# A nanobody on the Ig-like domain of a cytochrome c biogenesis protein

The surface this nanobody covers combines a partly nonpolar patch of strands, a proline-rich loop, and a polar loop with a methionine in its middle. It belongs to the cytochrome c-type biogenesis protein H Ig-like domain-containing protein of Ectothiorhodospiraceae. The structures and binding effects described here may be plausible, but all are computed, not measured.

Target sequence: MYRLLSALMFTALLAACGGNTASDTGVSGTVSIDPQLTERVSADDTVFIFARLPEGPPMPLAILRLQVSDLPYEFQLDDSQAMTDMTLSSADRVVVVARVSRTGQAMPSPGDLEGQSGTVSTGSQGLEIVIDRVIR

Starting nanobody: EVQLVESGGGLVQPGGSLTLSCAASGFTFSSANMAWYRQAPGKKRELVAGIYKIGIPLYMDSVKGRFTISRDNAKNSVYLQMNSLRAEDTAVYYCAAVLYVGGRRTQYWGQGTLVTVSS

Computed backbone of the complex, before any changes:
Amino acid sequence: MYRLLSALMFTALLAACGGNTASDTGVSGTVSIDPQLTERVSADDTVFIFARLPEGPPMPLAILRLQVSDLPYEFQLDDSQAMTDMTLSSADRVVVVARVSRTGQAMPSPGDLEGQSGTVSTGSQGLEIVIDRVIR
Amino acid sequence: EVQLVESGGGLVQPGGSLTLSCAASGFTFSSANMAWYRQAPGKKRELVAGIYKIGIPLYMDSVKGRFTISRDNAKNSVYLQMNSLRAEDTAVYYCAAVLYVGGRRTQYWGQGTLVTVSS
Repeated sequence: MYRLLSALMFTALLAACGGNTASDTGVSGTVSIDPQLTERVSADDTVFIFARLPEGPPMPLAILRLQVSDLPYEFQLDDSQAMTDMTLSSADRVVVVARVSRTGQAMPSPGDLEGQSGTVSTGSQGLEIVIDRVIR
Repeated sequence: EVQLVESGGGLVQPGGSLTLSCAASGFTFSSANMAWYRQAPGKKRELVAGIYKIGIPLYMDSVKGRFTISRDNAKNSVYLQMNSLRAEDTAVYYCAAVLYVGGRRTQYWGQGTLVTVSS
């Protein structure tokens, strides 16, 4: 009796429990590196994690800096990292990019490593991004 | 009180160079993203270059390769090195600071410094 009622209540509660989207203006997830690429990096190489528009200006809407030794890393991007009025909360769709830079510069250079989320909705959580390609 | 004071503007020939400086006070400089904007007569104010609090520079395509932005957190200052200046770079240049205060994005402006590029 309780199990059947609890299942119906849980189904209704799950449909009504949209409140677990605590950051509907940001994006979050985990960045890791493909084990086949670990020989290409040093522990103190810079990693950038940033969100950009899928098309248009390549300007980061939000950006973090860390080191390869911090990977795998659980990230949170939000409007506190915005440069201009072009913010995460102002965009419906974004691409999250993770890049290993040996130079410490955010602009991509040949030999840097990169991974992306693909196009996702702003507010997405639990993104899994693997740094898995070498920029030519 | 937040203050941004630009300096270094002036008259320069095409192909010349100028360095703009912006001295900041009244806020935690190392927590701010800093930017240079410019406004030519009859035009909207436009972003030229920015530098994130984490030290990453950003350039608009029109100045990439010619301008270099930098910051010195110890001196609460941001700089814009402008090389290979062109007539279309003529504008009033504004320093801007972006902070997140109480969960709200707040932007502050300087009074501007005039750059004139003319033969």

Numbering runs sequentially along each chain, not by an antibody scheme. Each variant is made from, and compared with, the best design so far, called the template.

## Contacts with the two loops

With aspartate in place of Tyr100, in CDR3, the nanobody is predicted to bind worse. The tyrosine rests against target Asp79 and Ser80, while the variant has no reliably modelled complex. The swap probably costs packing surface and brings two negative charges together.

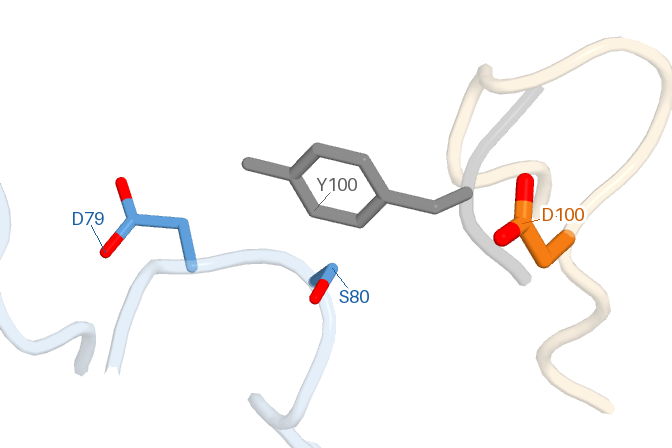
Aspartate in place of Tyr100 near target Asp79 and Ser80, with the old side chain gray, the new one orange and the target blue. In every panel, a dashed line is a polar contact in that particular model; the text goes by what most predictions agree on, which may be fewer bonds.

Phenylalanine in place of Tyr52, in CDR2, also weakens predicted binding. The tyrosine lies against target Pro60, Ile63 and Met83 and hydrogen-bonds to the Pro60 backbone. The variant's placement is uncertain, but since only the hydroxyl is removed, that bond appears to matter.

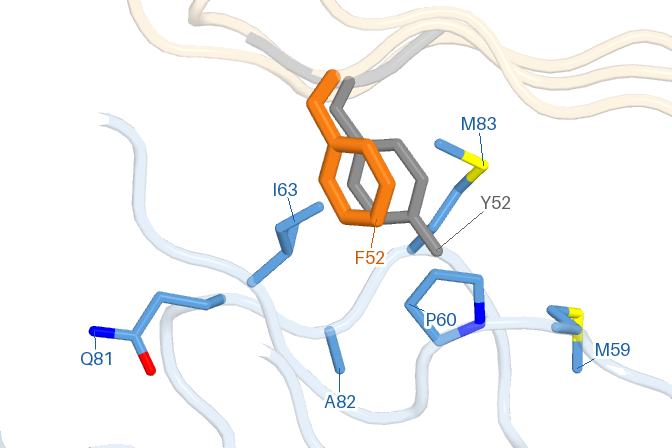
Phenylalanine in place of Tyr52, with target Pro60, Ile63 and Met83.

A variant with aspartate in place of Gly102 and tyrosine in place of Arg105 is predicted to bind worse. The glycine has no lasting contact. The arginine touches target Thr84, hydrogen-bonds to its backbone and forms a salt bridge with target Asp85. No dependable structure emerges, and the effects of the two CDR3 swaps cannot be separated here.

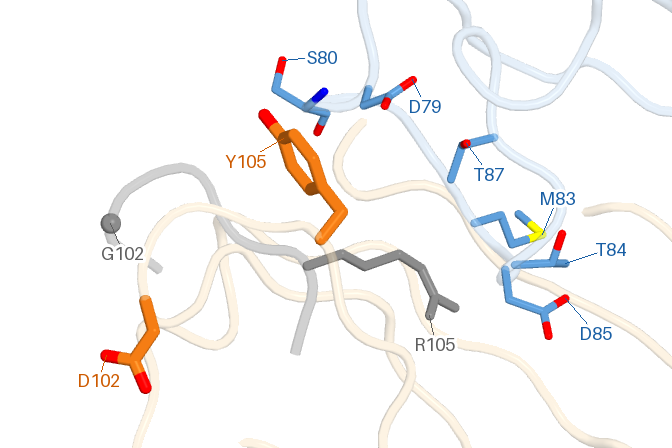
Aspartate in place of Gly102 and tyrosine in place of Arg105, with target Asp79, Thr84 and Asp85.

Glutamate in place of Tyr52 gives worse predicted binding, with no clear docking arrangement. A carboxylate probably cannot replace the ring against target Pro60, Ile63 and Met83, and it has no hydrogen to donate to a backbone carbonyl.

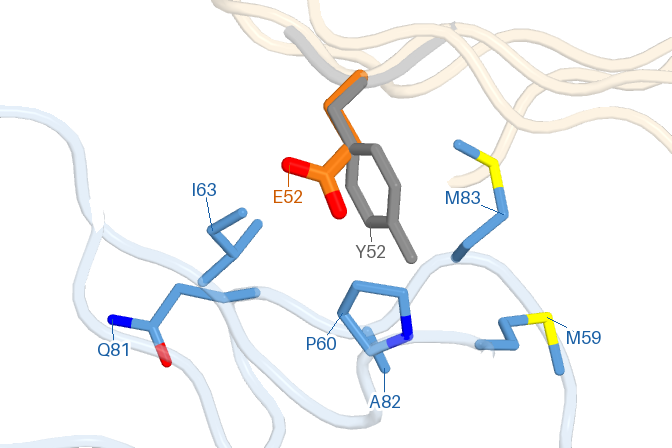
Glutamate in place of Tyr52, laid onto the template's pose beside target Pro60, Ile63 and Met83.

Phenylalanine in place of Arg105 leaves predicted binding about the same. The salt bridge and hydrogen bond disappear, and the ring lies along target Ala82, Thr84, Asp85 and Thr87. Packing may offset the loss, or the polar contacts may be worth little in competition with water. The starting design remains the template.

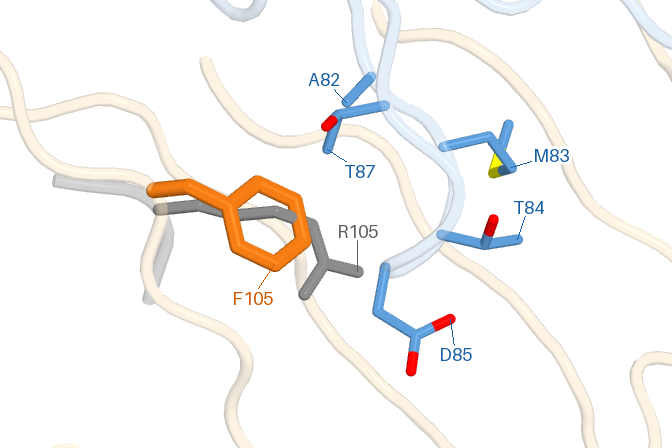
Phenylalanine in place of Arg105, with target Ala82, Thr84, Asp85 and Thr87.

## Around the target's Met83

With serine in place of Asn33 and valine in place of Met34, both in CDR1, the nanobody is predicted to bind far better. Local contacts do not explain the gain: position 33 still hydrogen-bonds to the backbone of target Ala82 and touches target Met83, which position 34 still only grazes.

Elsewhere, binder Lys53 gains a hydrogen bond to the target's Ser80 backbone and binder Ile54 reaches target Leu64, while binder Arg105 stops leaning on Thr84. Smaller side chains may let the surfaces settle together, though neither swap can be credited alone. This variant becomes the template.

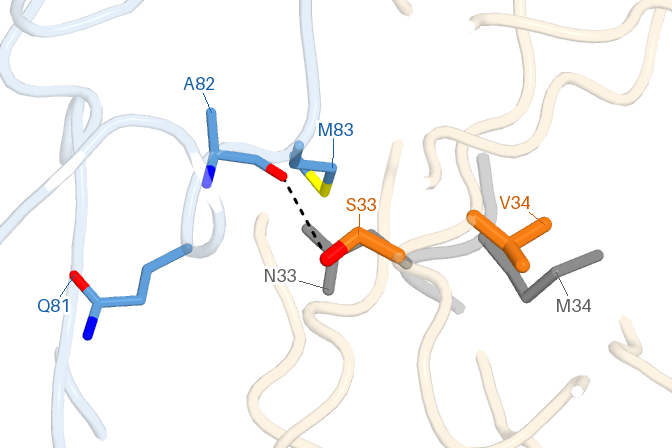
Serine in place of Asn33 and valine in place of Met34, with target Gln81, Ala82 and Met83.

Histidine in place of Ser33, together with tyrosine in place of Arg105, makes predicted binding far worse. The replaced residues supply the hydrogen bond to target Ala82 and the salt bridge to target Asp85, and the variant cannot be placed with confidence. Crowding by histidine near Met83 is one possible cause.

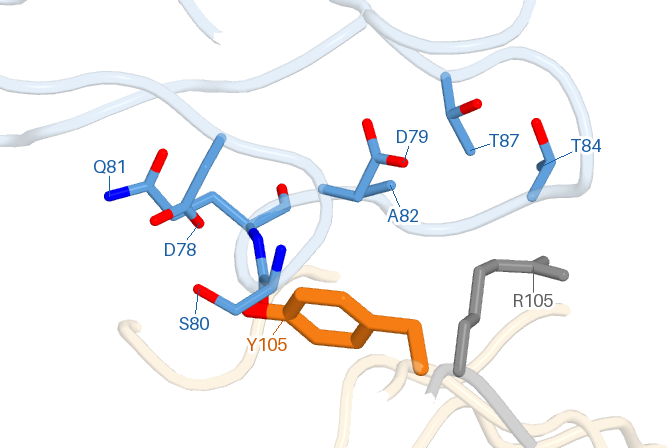
Tyrosine in place of Arg105, laid onto the template's pose near target Asp79, Ser80 and Thr84.

The variant with proline in place of Gly50 is predicted to bind far worse, and yields no trustworthy complex. The glycine merely brushes target Met83, so there is little contact to lose. More likely, proline distorts the backbone at the start of CDR2 or takes up room the methionine needs.

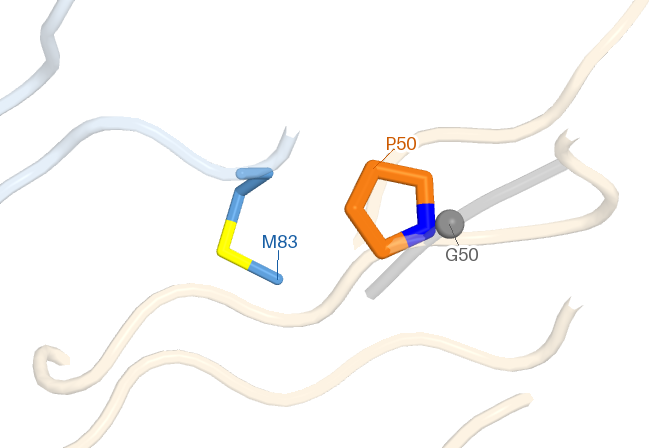
Proline in place of Gly50, beside target Met83.

Tyrosine in place of Arg105 and lysine in place of Thr106 make little difference to predicted binding. Position 105 trades its salt bridge with target Asp85 for contact with target Asp79 and Ser80, which binder Tyr100 gives up. Position 106 has no steady partner before or after. Binder Val98 gains contact with target Thr84, while binder Ser33 loses its hydrogen bond. These exchanges seem to cancel, and neither swap is kept.

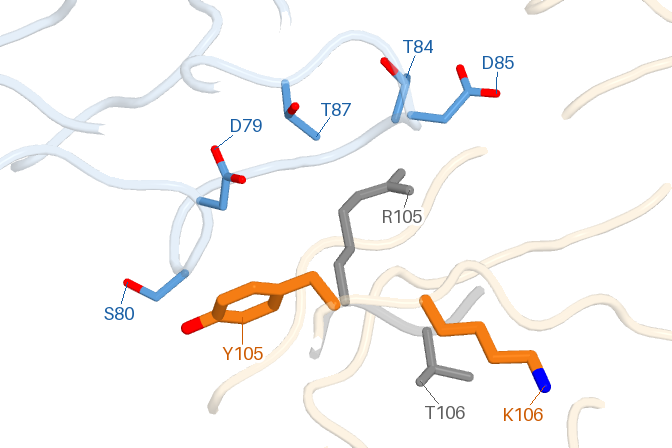
Tyrosine in place of Arg105 and lysine in place of Thr106, with target Asp79, Ser80 and Asp85.

## The proline-rich loop and its neighbors

With tyrosine in place of Leu58, the nanobody is predicted to bind far better. The leucine touches target Met59 and Met83. The tyrosine spreads across target Pro58, Met59 and Pro60 and hydrogen-bonds to the Met59 backbone. Aromatic rings stack well against prolines, and this broader contact, secured by a polar bond, probably explains the gain. Tyr58 joins the template.

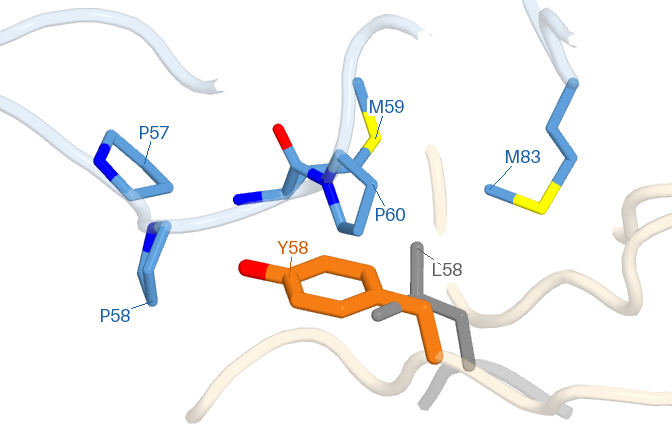
Tyrosine in place of binder Leu58, with target Pro58, Met59 and Pro60.

Pairing leucine in place of Tyr52 with proline in place of Ile56 sharply worsens predicted binding, and no convincing complex results. Leucine cannot make the tyrosine's hydrogen bond to target Pro60. Proline may also reshape CDR2 where the isoleucine meets target Phe48 and Ile63, so either swap could be responsible.

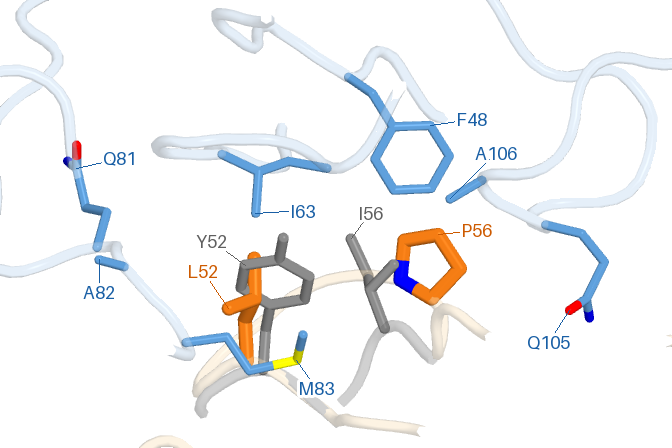
Leucine in place of Tyr52 and proline in place of Ile56, laid onto the template's pose near target Phe48, Ile63 and Met83.

A nanobody carrying methionine in place of Gly50 and tyrosine in place of Ile56 is predicted to bind far worse. Both side chains add contacts: the methionine meets target Met59, Met83 and Thr84, and the tyrosine reaches target Pro60 and Ala106 as well as Phe48 and Ile63. Binder Ile54 and Arg105 also gain partners.

However, binder Ser33 loses its hydrogen bond to target Ala82, binder Tyr52 parts from that alanine, and binder Leu47 leaves Thr84. The added bulk seems to disturb the central fit by more than the new contacts repay.

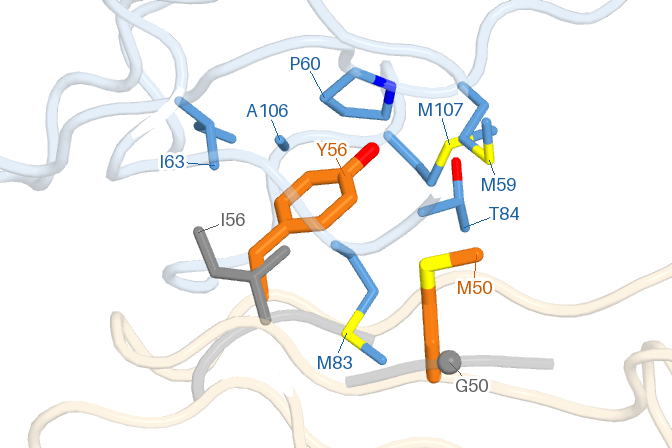
Methionine in place of Gly50 and tyrosine in place of Ile56, with target Met59, Pro60, Ile63 and Met83.

Leucine in place of Ser33 is predicted to make binding far worse, and leaves the docking uncertain. Its side chain cannot hydrogen-bond to target Ala82, as serine and asparagine do, and is probably too bulky beside target Met83. This fits the crowding suspected for histidine.

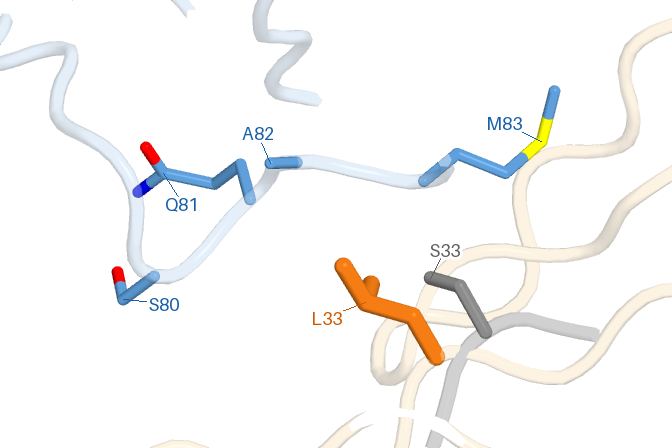
Leucine in place of Ser33, with target Ala82 and Met83.

## The strands and the interface margins

With valine in place of Ile56 and asparagine in place of Arg105, the variant is predicted to bind better. Valine keeps contact with target Phe48 but lets go of Ile63. The arginine, which in this template only rests against target Asp85, gives way to an amide that touches target Asp79 and hydrogen-bonds to its backbone. Binder Tyr58 also reaches target Met83, and binder Val98 reaches target Thr84. The new bond and adjusted packing may both help, but each swap's share is unknown. Both enter the template.

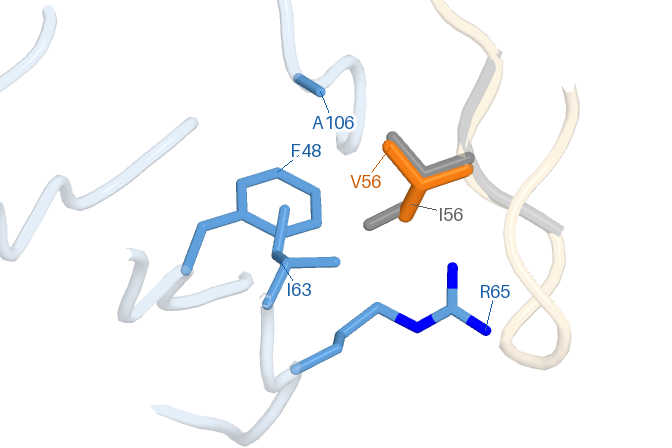
Valine in place of Ile56, with target Phe48, Ile63, Arg65 and Ala106.

Leucine in place of Val34, combined with arginine in place of Gly55, gives far worse predicted binding. The valine skims target Met83 and the glycine skims target Arg65. Neither replacement holds a contact, and the nanobody shifts on the target. Repulsion from Arg65, lost flexibility in the CDR2 turn or altered packing beneath CDR1 could each contribute.

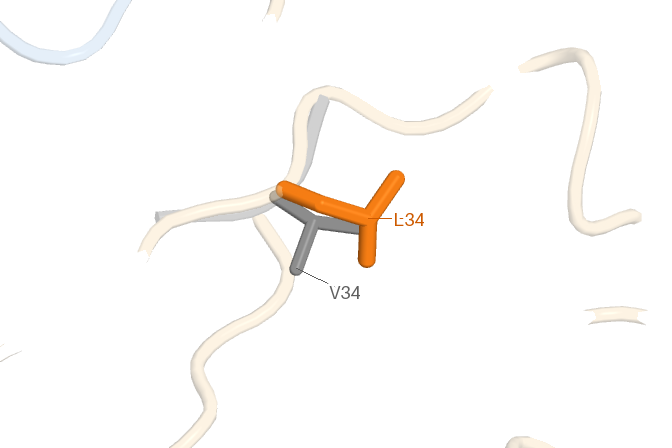
Leucine in place of Val34, with the old binder laid onto the new pose and no target residue near enough to draw.

With arginine in place of Tyr52, the nanobody is predicted to bind far worse. The tyrosine sits among target Pro60, Ile63, Ala82 and Met83, and the variant finds no well-defined position. Arginine can donate hydrogen bonds, but its flexible, charged side chain probably suits this nonpolar site poorly.

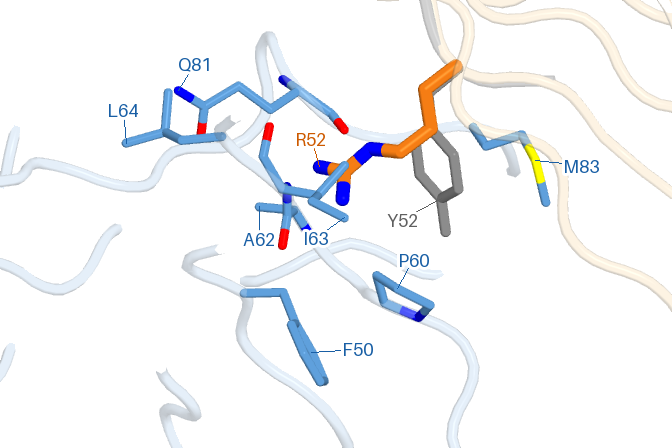
Arginine in place of Tyr52, laid onto the template's pose among target Pro60, Ile63 and Met83.

## The interface as a whole

The best design in the series carries Ser33, Val34, Val56, Tyr58 and Asn105, and is predicted to bind far better than the start, with a confidently modelled interface.

Final nanobody: EVQLVESGGGLVQPGGSLTLSCAASGFTFSSASVAWYRQAPGKKRELVAGIYKIGVPYYMDSVKGRFTISRDNAKNSVYLQMNSLRAEDTAVYYCAAVLYVGGRNTQYWGQGTLVTVSS

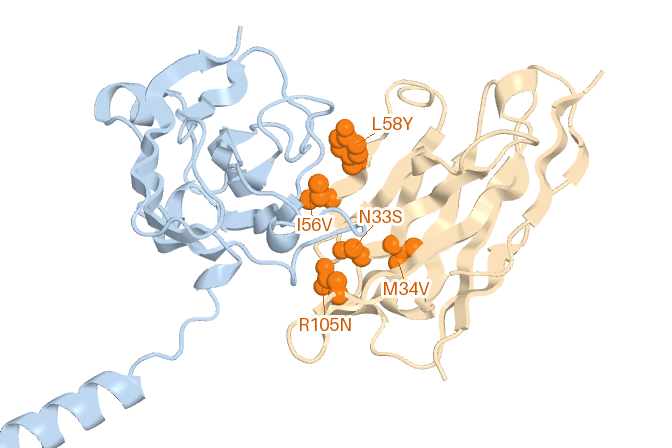
The final complex, with the target pale blue, the binder pale orange and side chains that differ from the start as orange spheres.

The predictions favor a binder that surrounds the target's Met83 and hydrogen-bonds to the nearby backbone. Tyrosines at binder positions 52 and 58 suit the proline-rich loop, offering both a ring and a hydroxyl. Position 33 favors a small polar residue, with serine doing best alongside Val34, and position 50 is best left as glycine.

On the target's strands, the favored design uses aliphatic side chains: binder Ile54 along Ile63 to Arg65, and binder Val56 against Phe48. Beside target Asp79, binder position 100 favors tyrosine over aspartate. Position 105 is tolerant and needs no salt bridge, with asparagine in the best combination.

The predictions argue against replacing binder Tyr52, even with phenylalanine, and against bulk at position 33 or proline at 50. On the weaker evidence of paired swaps, they also discourage enlarging positions 50 and 56 together, proline at 56, and charged replacements for Gly55 or Gly102.